# Mutating a minibinder against a sulfate permease

The surface that the binder covered was mostly helical, with leucines, isoleucines and valines lying among threonines, glutamines and lysines. It belonged to a sulfate permease and related transporter (MFS superfamily) from Gynuella sunshinyii, and our sequence may be just one domain of that protein.

The target: MGNTFNVPCPEMMGINNVDEIKNLLTEAIDSHSDIALQLASVNKIDTTAVQLLIALKQKLESQNNRLILSEPSEQVLKVVKLLGVNTLLGLVD

The starting minibinder, 92 residues long: SNDLWEEFSLSGEELAEEVLSDSDDDIDKVIDKLEEKAKELEKAGVFKEAVKRFKDQIKEAKGMPKEEKREVKKFLIGFFGLLVMLIRLKQQ

Predicted structure:
Amino acid sequence: MGNTFNVPCPEMMGINNVDEIKNLLTEAIDSHSDIALQLASVNKIDTTAVQLLIALKQKLESQNNRLILSEPSEQVLKVVKLLGVNTLLGLVD
Amino acid sequence: SNDLWEEFSLSGEELAEEVLSDSDDDIDKVIDKLEEKAKELEKAGVFKEAVKRFKDQIKEAKGMPKEEKREVKKFLIGFFGLLVMLIRLKQQ
């Protein structure tokens, strides 16, 4: 795909707003393109949100598209490294 | 897209229910159950770094005051759900 669908992510990503996150990611999946999540503003992220990101990555790969985690905040990097999934999500160890 | 979210729901909720079948607030029992689950996950032999980090965090949690254990418990249950999701994905 030559197009990239950009998703500006909310400051809070987790169980308390999982429906908002699912709606954003569903729209992105329906674009049928590479997806860039804009993560610079994310100041709180939990394991529910990380699970959704992994599910998104798997779905995009089945469409032959990429998940790009753009400008991950310090908090996003901390949590994905703590869970040991930073490499799986395409982030530097 | 609906299939994706249904798959996540089944994995996370089923695992949370299994770990939280003792749904009381006995934090130490939940942490001990998570430790047992970590040993089961280790037998799968995959995602070894993530499983190691899960085990390390359980060990840290055992030494924490009760108030801190409550917050860490929520994180650890989510971490467990994530690990099972990862293993299921690898088996596809």

Structures and outcomes alike were computed, with a prediction model rather than an assay judging each design. A script chose the mutations, all in the binder, and each design was built on and compared with the best design so far.

## Design 1: Phe75Ile + Leu82Tyr

We began in the binder's fourth helix. Phe75 lay against target Thr47, Leu82 and Leu83, while the binder's own Leu82 met target Val50, Gln51 and Leu83.

This was a far poorer predicted binder, and the model could not place it reliably. Isoleucine may have covered too little surface, or tyrosine may have been too bulky and polar for its spot.

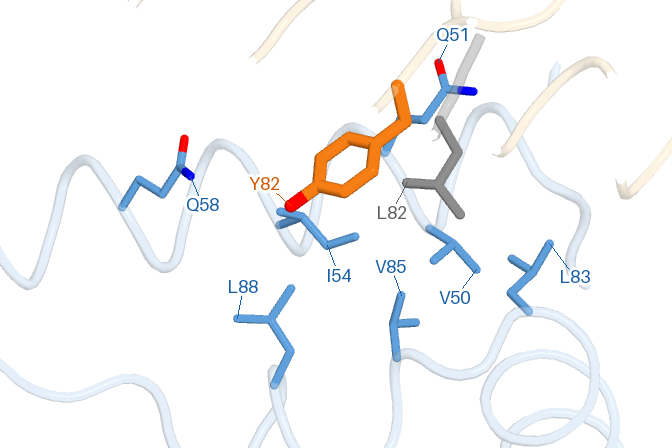
Leu82Tyr near target Val50, Gln51 and Leu83, with the old side chain gray, the new one orange and the target's residues blue. The close-ups each come from a single predicted structure, whose polar contacts are dashed; the text counts only contacts that most of the models share.

## Design 2: Phe79Gln

Phe79, one turn along from Phe75, rested on target Leu83.

The design scored about level with the start, which we kept. Glutamine still reached target Leu83, so this contact apparently needed no aromatic ring.

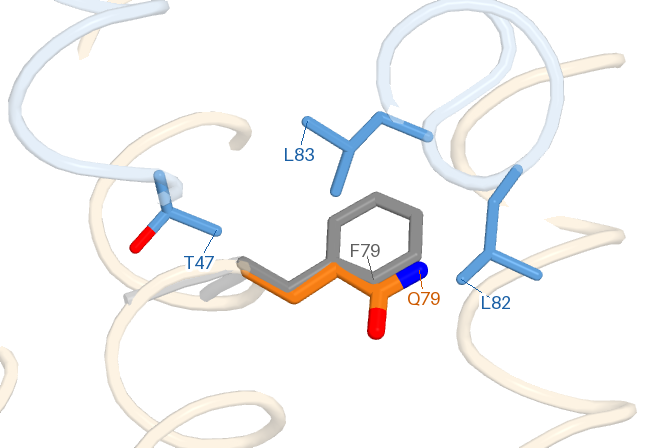
Phe79Gln beside target Thr47, Leu82 and Leu83.

## Design 3: Leu4Ile + Leu86Val

Leu4, in the first helix, touched target Ala55 and Lys59. Leu86, in the fourth, leaned on target Ile54.

The modelled interface deteriorated. Ile4 met target Ile29 and Lys59, Val86 met target Ile54 and Leu88, and binder Glu13 gained a hydrogen bond to target Thr48. However, binder Leu82 lost target Leu83. The shorter valine may have unsettled the fourth helix, though it was not tested alone.

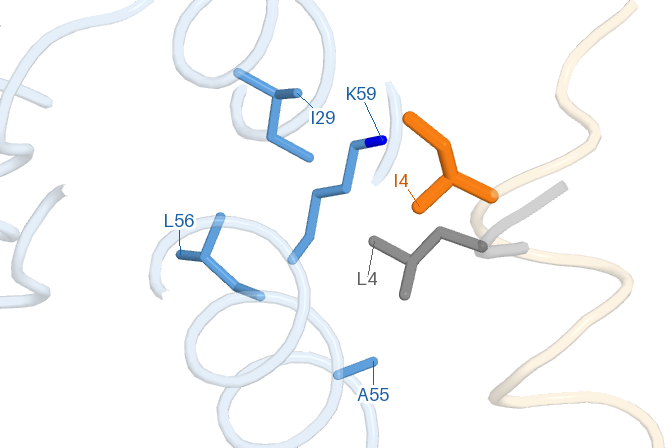
Leu4Ile among target Ile29, Ala55, Leu56 and Lys59.

## Design 4: Arg53Glu

In the third helix, Arg53 made a hydrogen bond to the backbone of target Lys81.

The mutation was predicted to impair binding greatly. That bond disappeared and glutamate lay against target Leu82, while binder Glu13 again bonded to target Thr48. A negative charge probably sat badly near the target's backbone carbonyl oxygens, which favor hydrogen-bond donors.

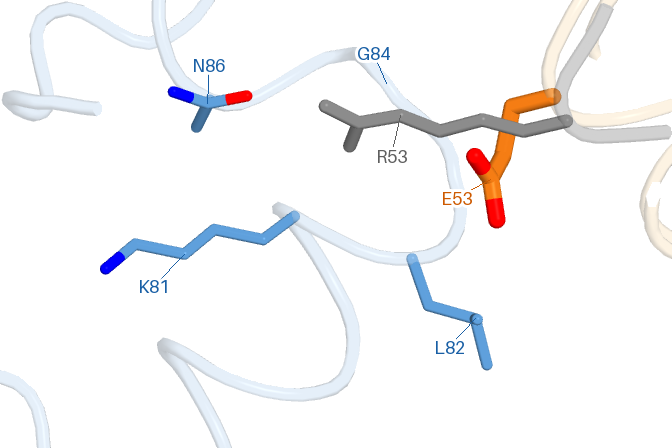
Arg53Glu near target Lys81, Leu82 and Gly84.

## Design 5: Phe75Ile + Gly78Ala + Phe79Ala + Leu82Glu

All four positions lay along the fourth helix. Phe75 covered target Thr47, Leu82 and Leu83, and Gly78 grazed target Thr47 and Gln51. Phe79 touched target Leu83, as did binder Leu82, which also met target Val50 and Gln51.

The design scored far below the start and had no dependable docked arrangement. Shrinking two aromatic side chains while putting a charge against nonpolar surface plausibly undid the packing.

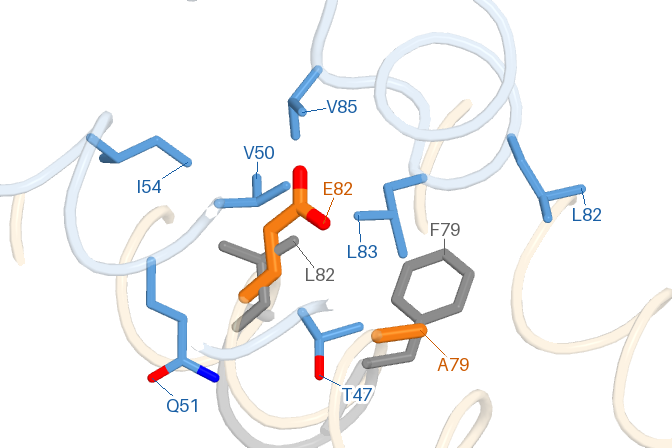
Leu82Glu + Phe79Ala, laid onto the earlier design's pose, near target Val50, Gln51 and Leu83.

## Design 6: Arg53Ser

Next came Arg53 again, with its bond to the backbone of target Lys81.

Predicted binding was essentially unchanged, and we kept arginine. Serine bonded to the backbone of target Leu82 instead. Taken with the glutamate result, this suggested that a neutral donor could stand in for the positive one.

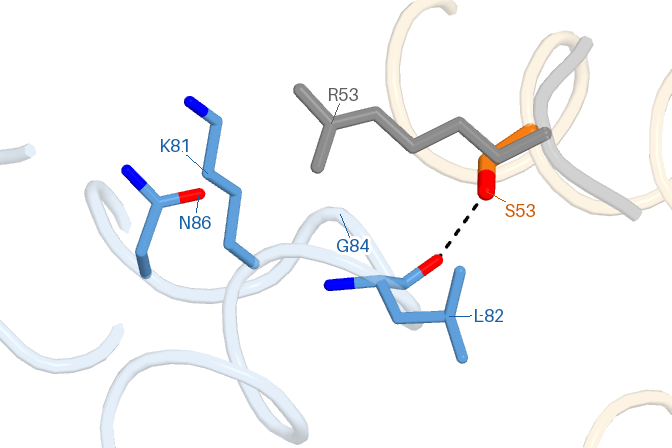
Arg53Ser near target Lys81, Leu82 and Gly84.

## Design 7: Gln57Leu + Leu86Val

Gln57, in the third helix, both rested on target Leu82 and hydrogen-bonded to its backbone. Leu86 touched target Ile54.

Here the modelled interface deteriorated sharply. Leu57 made no lasting contact, Val86 kept target Ile54, and binder Leu82 again lost target Leu83. Leucine's side chain cannot hydrogen-bond, which may explain why this pair fared worse than the earlier one containing Val86.

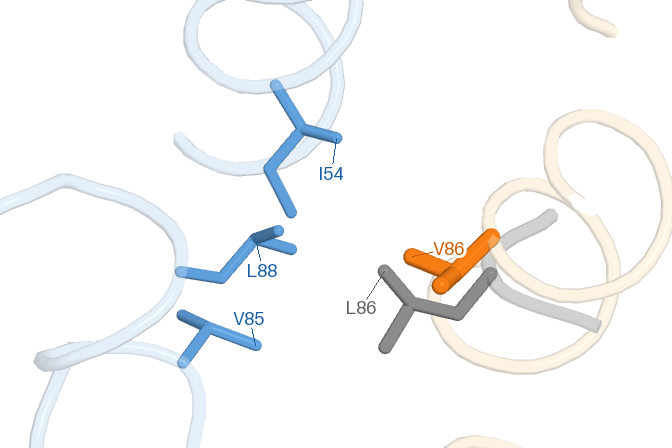
Leu86Val beside target Ile54, Val85 and Leu88.

## Design 8: Trp5Phe

Trp5, in the first helix, lay across target Lys22, Leu25 and Leu52 and hydrogen-bonded to target Thr26.

The design was neither a better nor a poorer predicted binder, so tryptophan stayed. Phenylalanine retained only target Lys22 and Leu52. Evidently a smaller ring could serve without the hydrogen bond.

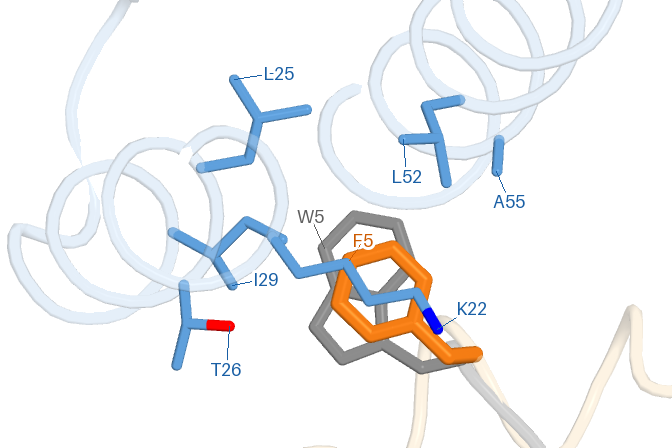
Trp5Phe among target Lys22, Leu25, Thr26 and Leu52.

## Design 9: Arg53Val + Phe75Asp + Leu86Phe + Leu89Asn

Arg53 bonded to the backbone of target Lys81, and Phe75 covered target Thr47, Leu82 and Leu83. Leu86 sat on target Ile54, while Leu89 only brushed target Ile54 and Gln58.

Together these mutations were predicted to impair binding severely, and the binder's position became uncertain. Aspartate facing two target leucines was one suspect, and the missing donor at position 53 was another.

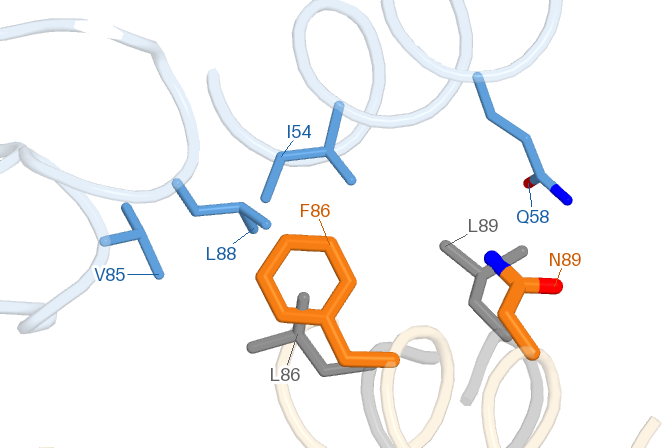
Leu86Phe + Leu89Asn, laid onto the earlier design's pose, near target Ile54, Gln58 and Leu88.

## Design 10: Trp5Phe + Leu89Met

Trp5 had its contacts with target Lys22, Leu25, Thr26 and Leu52, and Leu89 had its faint ones with target Ile54 and Gln58.

The pair scored about the same as the start and was set aside. Phe5 now met target Lys22, Leu25, Ile29, Leu52 and Ala55, and Met89 settled against target Ile54 and Gln58. Wider contact brought no predicted gain.

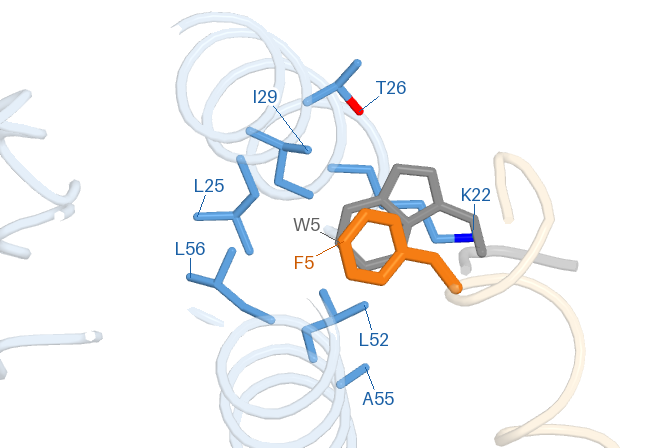
Trp5Phe among target Lys22, Leu25, Ile29, Leu52 and Ala55.

## Design 11: Ala50Pro

Ala50, early in the third helix, touched Gly84 in a target loop.

The modelled interface improved, and this became the best design so far. Proline reached target Gly84 and Val85, and binder Arg53 came to rest on target Leu82 and Leu83. Proline is often comfortable near the start of a helix, and its rigid ring may have added nonpolar contact while steadying the backbone.

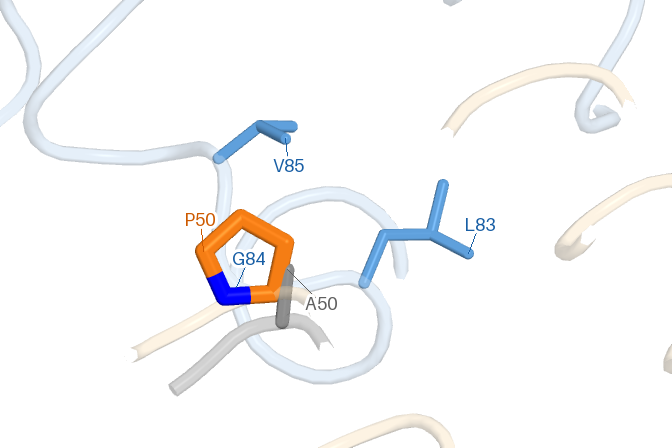
Ala50Pro beside target Leu83, Gly84 and Val85.

## Design 12: Leu4Ala + Leu86Gly

With Pro50 carried forward, Leu4 touched target Lys59 and Leu86 touched target Ile54.

This was a poorer predicted binder. Ala4 only skimmed target Ala55, Gly86 made no persistent contact, and binder Arg53 lost target Leu82. New bonds, including a salt bridge from binder Asp3 to target Lys59, did not compensate. Lost nonpolar packing was the likely cost, and glycine may also have loosened the helix.

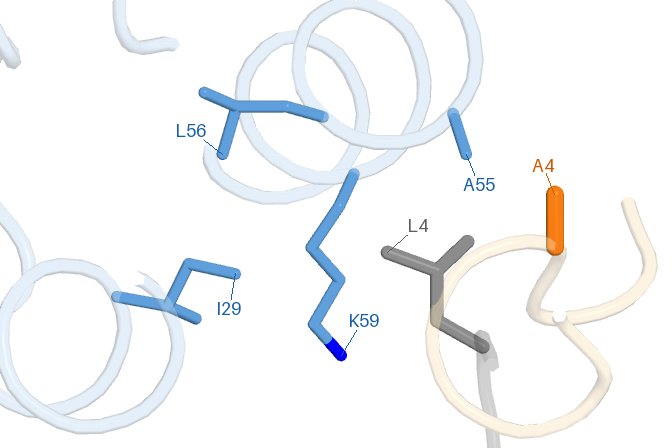
Leu4Ala near target Ile29, Ala55, Leu56 and Lys59.

## Design 13: Ser9Val + Leu89Met

Ser9, in the first helix, had no regular contact with the target. Leu89 grazed target Ile54 and Gln58.

The design scored above the best design so far and replaced it. Met89 lay against target Gln58, while Val9 still had no regular partner. Elsewhere, binder Asp3 formed a salt bridge with target Lys59, binder Leu4 reached target Gln58, and binder Trp5 gained a backbone hydrogen bond with target Lys22. The first helix may have seated differently, but the contacts did not show which mutation helped.

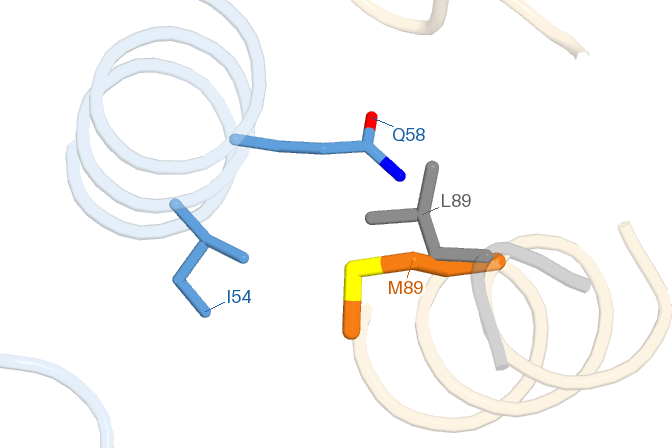
Leu89Met beside target Ile54 and Gln58.

## Design 14: Trp5Phe + Gly81Ala

Trp5 now spread across target Lys22, Leu25, Ile29, Leu52, Ala55, Leu56 and Lys59, with hydrogen bonds to target Lys22 and Thr26. Gly81, in the fourth helix, lightly touched target Gln51.

The modelled interface held roughly steady, and neither mutation was kept. Phe5 met target Val18, Lys22 and Leu52, and Ala81 remained marginal. Binder Val9 gained target Gln51, while binder Asp3, Leu4 and Phe8 lost contacts. The first helix seemed to tolerate more than one arrangement.

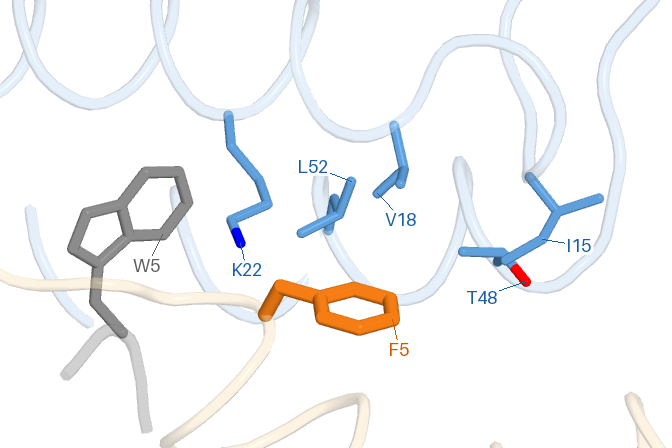
Trp5Phe, with the old binder laid onto the new pose, near target Val18, Lys22 and Leu52.

## Design 15: Leu4Ile + Glu6Asp + Leu10Phe + Gly12Ser

These all lay in the first helix. Leu4 touched target Ala55 and Gln58, and Glu6 brushed target Lys59. Leu10 had no stable contact, and the backbone of Gly12 bonded to target Gln51.

The result was a better predicted binder, and we carried all four forward. Ile4 met target Ala55 and Lys59, Asp6 stayed clear, Ser12 grazed target Gln51, and Phe10 reached target Val18 and Lys22. Binder Val9 gained target Gln51 and Leu52, and binder Glu13 bonded to target Thr48, although the Asp3 salt bridge and Trp5 backbone bond were lost. Broader nonpolar coverage may have helped, but no mutation was isolated.

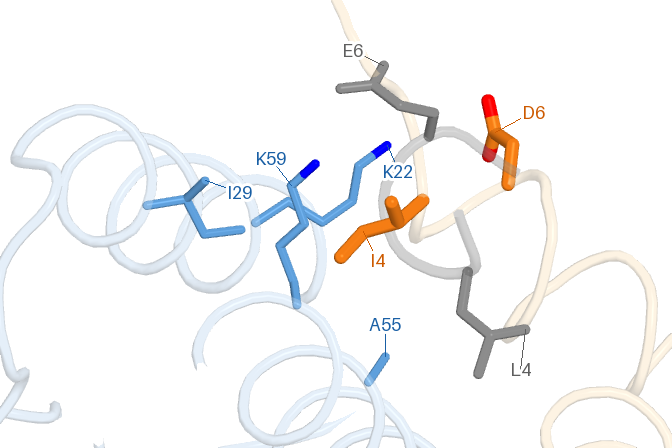
Leu4Ile + Glu6Asp, with the old binder laid onto the new pose, near target Lys22, Ala55 and Lys59.

## Design 16: Glu13Ala + Arg53Tyr

Glu13 touched and hydrogen-bonded to target Thr48, while Arg53 lay along target Leu82 and Leu83.

The design scored far below the best design so far, with no trustworthy placement. Alanine could not keep the hydrogen bond, and tyrosine's stiff ring may have fitted badly where arginine and serine had been tolerated. Either could have been responsible.

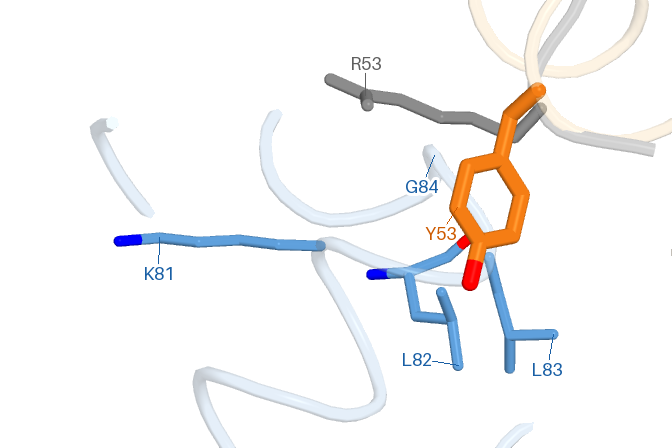
Arg53Tyr, laid onto the earlier design's pose, near target Lys81, Leu82 and Leu83.

## The resulting design

The overall best was design 15, a far better predicted binder than the start, with a confidently modelled interface. It carried Leu4Ile + Glu6Asp + Ser9Val + Leu10Phe + Gly12Ser + Ala50Pro + Leu89Met.

Its sequence: SNDIWDEFVFSSEELAEEVLSDSDDDIDKVIDKLEEKAKELEKAGVFKEPVKRFKDQIKEAKGMPKEEKREVKKFLIGFFGLLVMLIRMKQQ

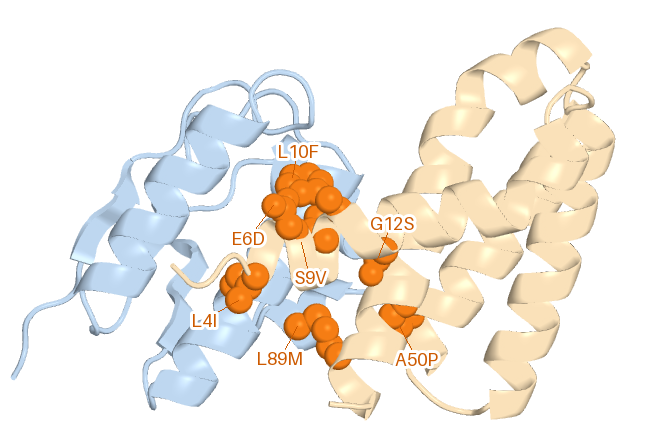
The whole final complex, with the target pale blue, the binder pale orange and side chains differing from the start as orange spheres.

## What the predictions favored

Along the binder's fourth helix, the predictions favored nonpolar side chains: Phe75 over target Thr47, Leu82 and Leu83, binder Leu82 against target Val50 and Gln51, and Leu86 on target Ile54. Every design that altered these fared worse, although always with other mutations present. Position 79 accepted glutamine.

In the third helix, they favored proline at 50, against target Gly84 and Val85, the only gain traced to a single mutation. Position 53 took arginine or serine, and Gln57 appeared worth keeping beside target Leu82.

In the first helix, either tryptophan or phenylalanine served at 5, facing target Lys22 and Leu52. Ile4, Val9 and Phe10 extended the nonpolar cover and Glu13 bonded to target Thr48, though their individual worth remained unknown.

The clearest thing to avoid was glutamate at binder position 53. With less certainty, the predictions also argued against charges at binder positions 75 and 82, a bulky ring at 53, and a shorter side chain at 86.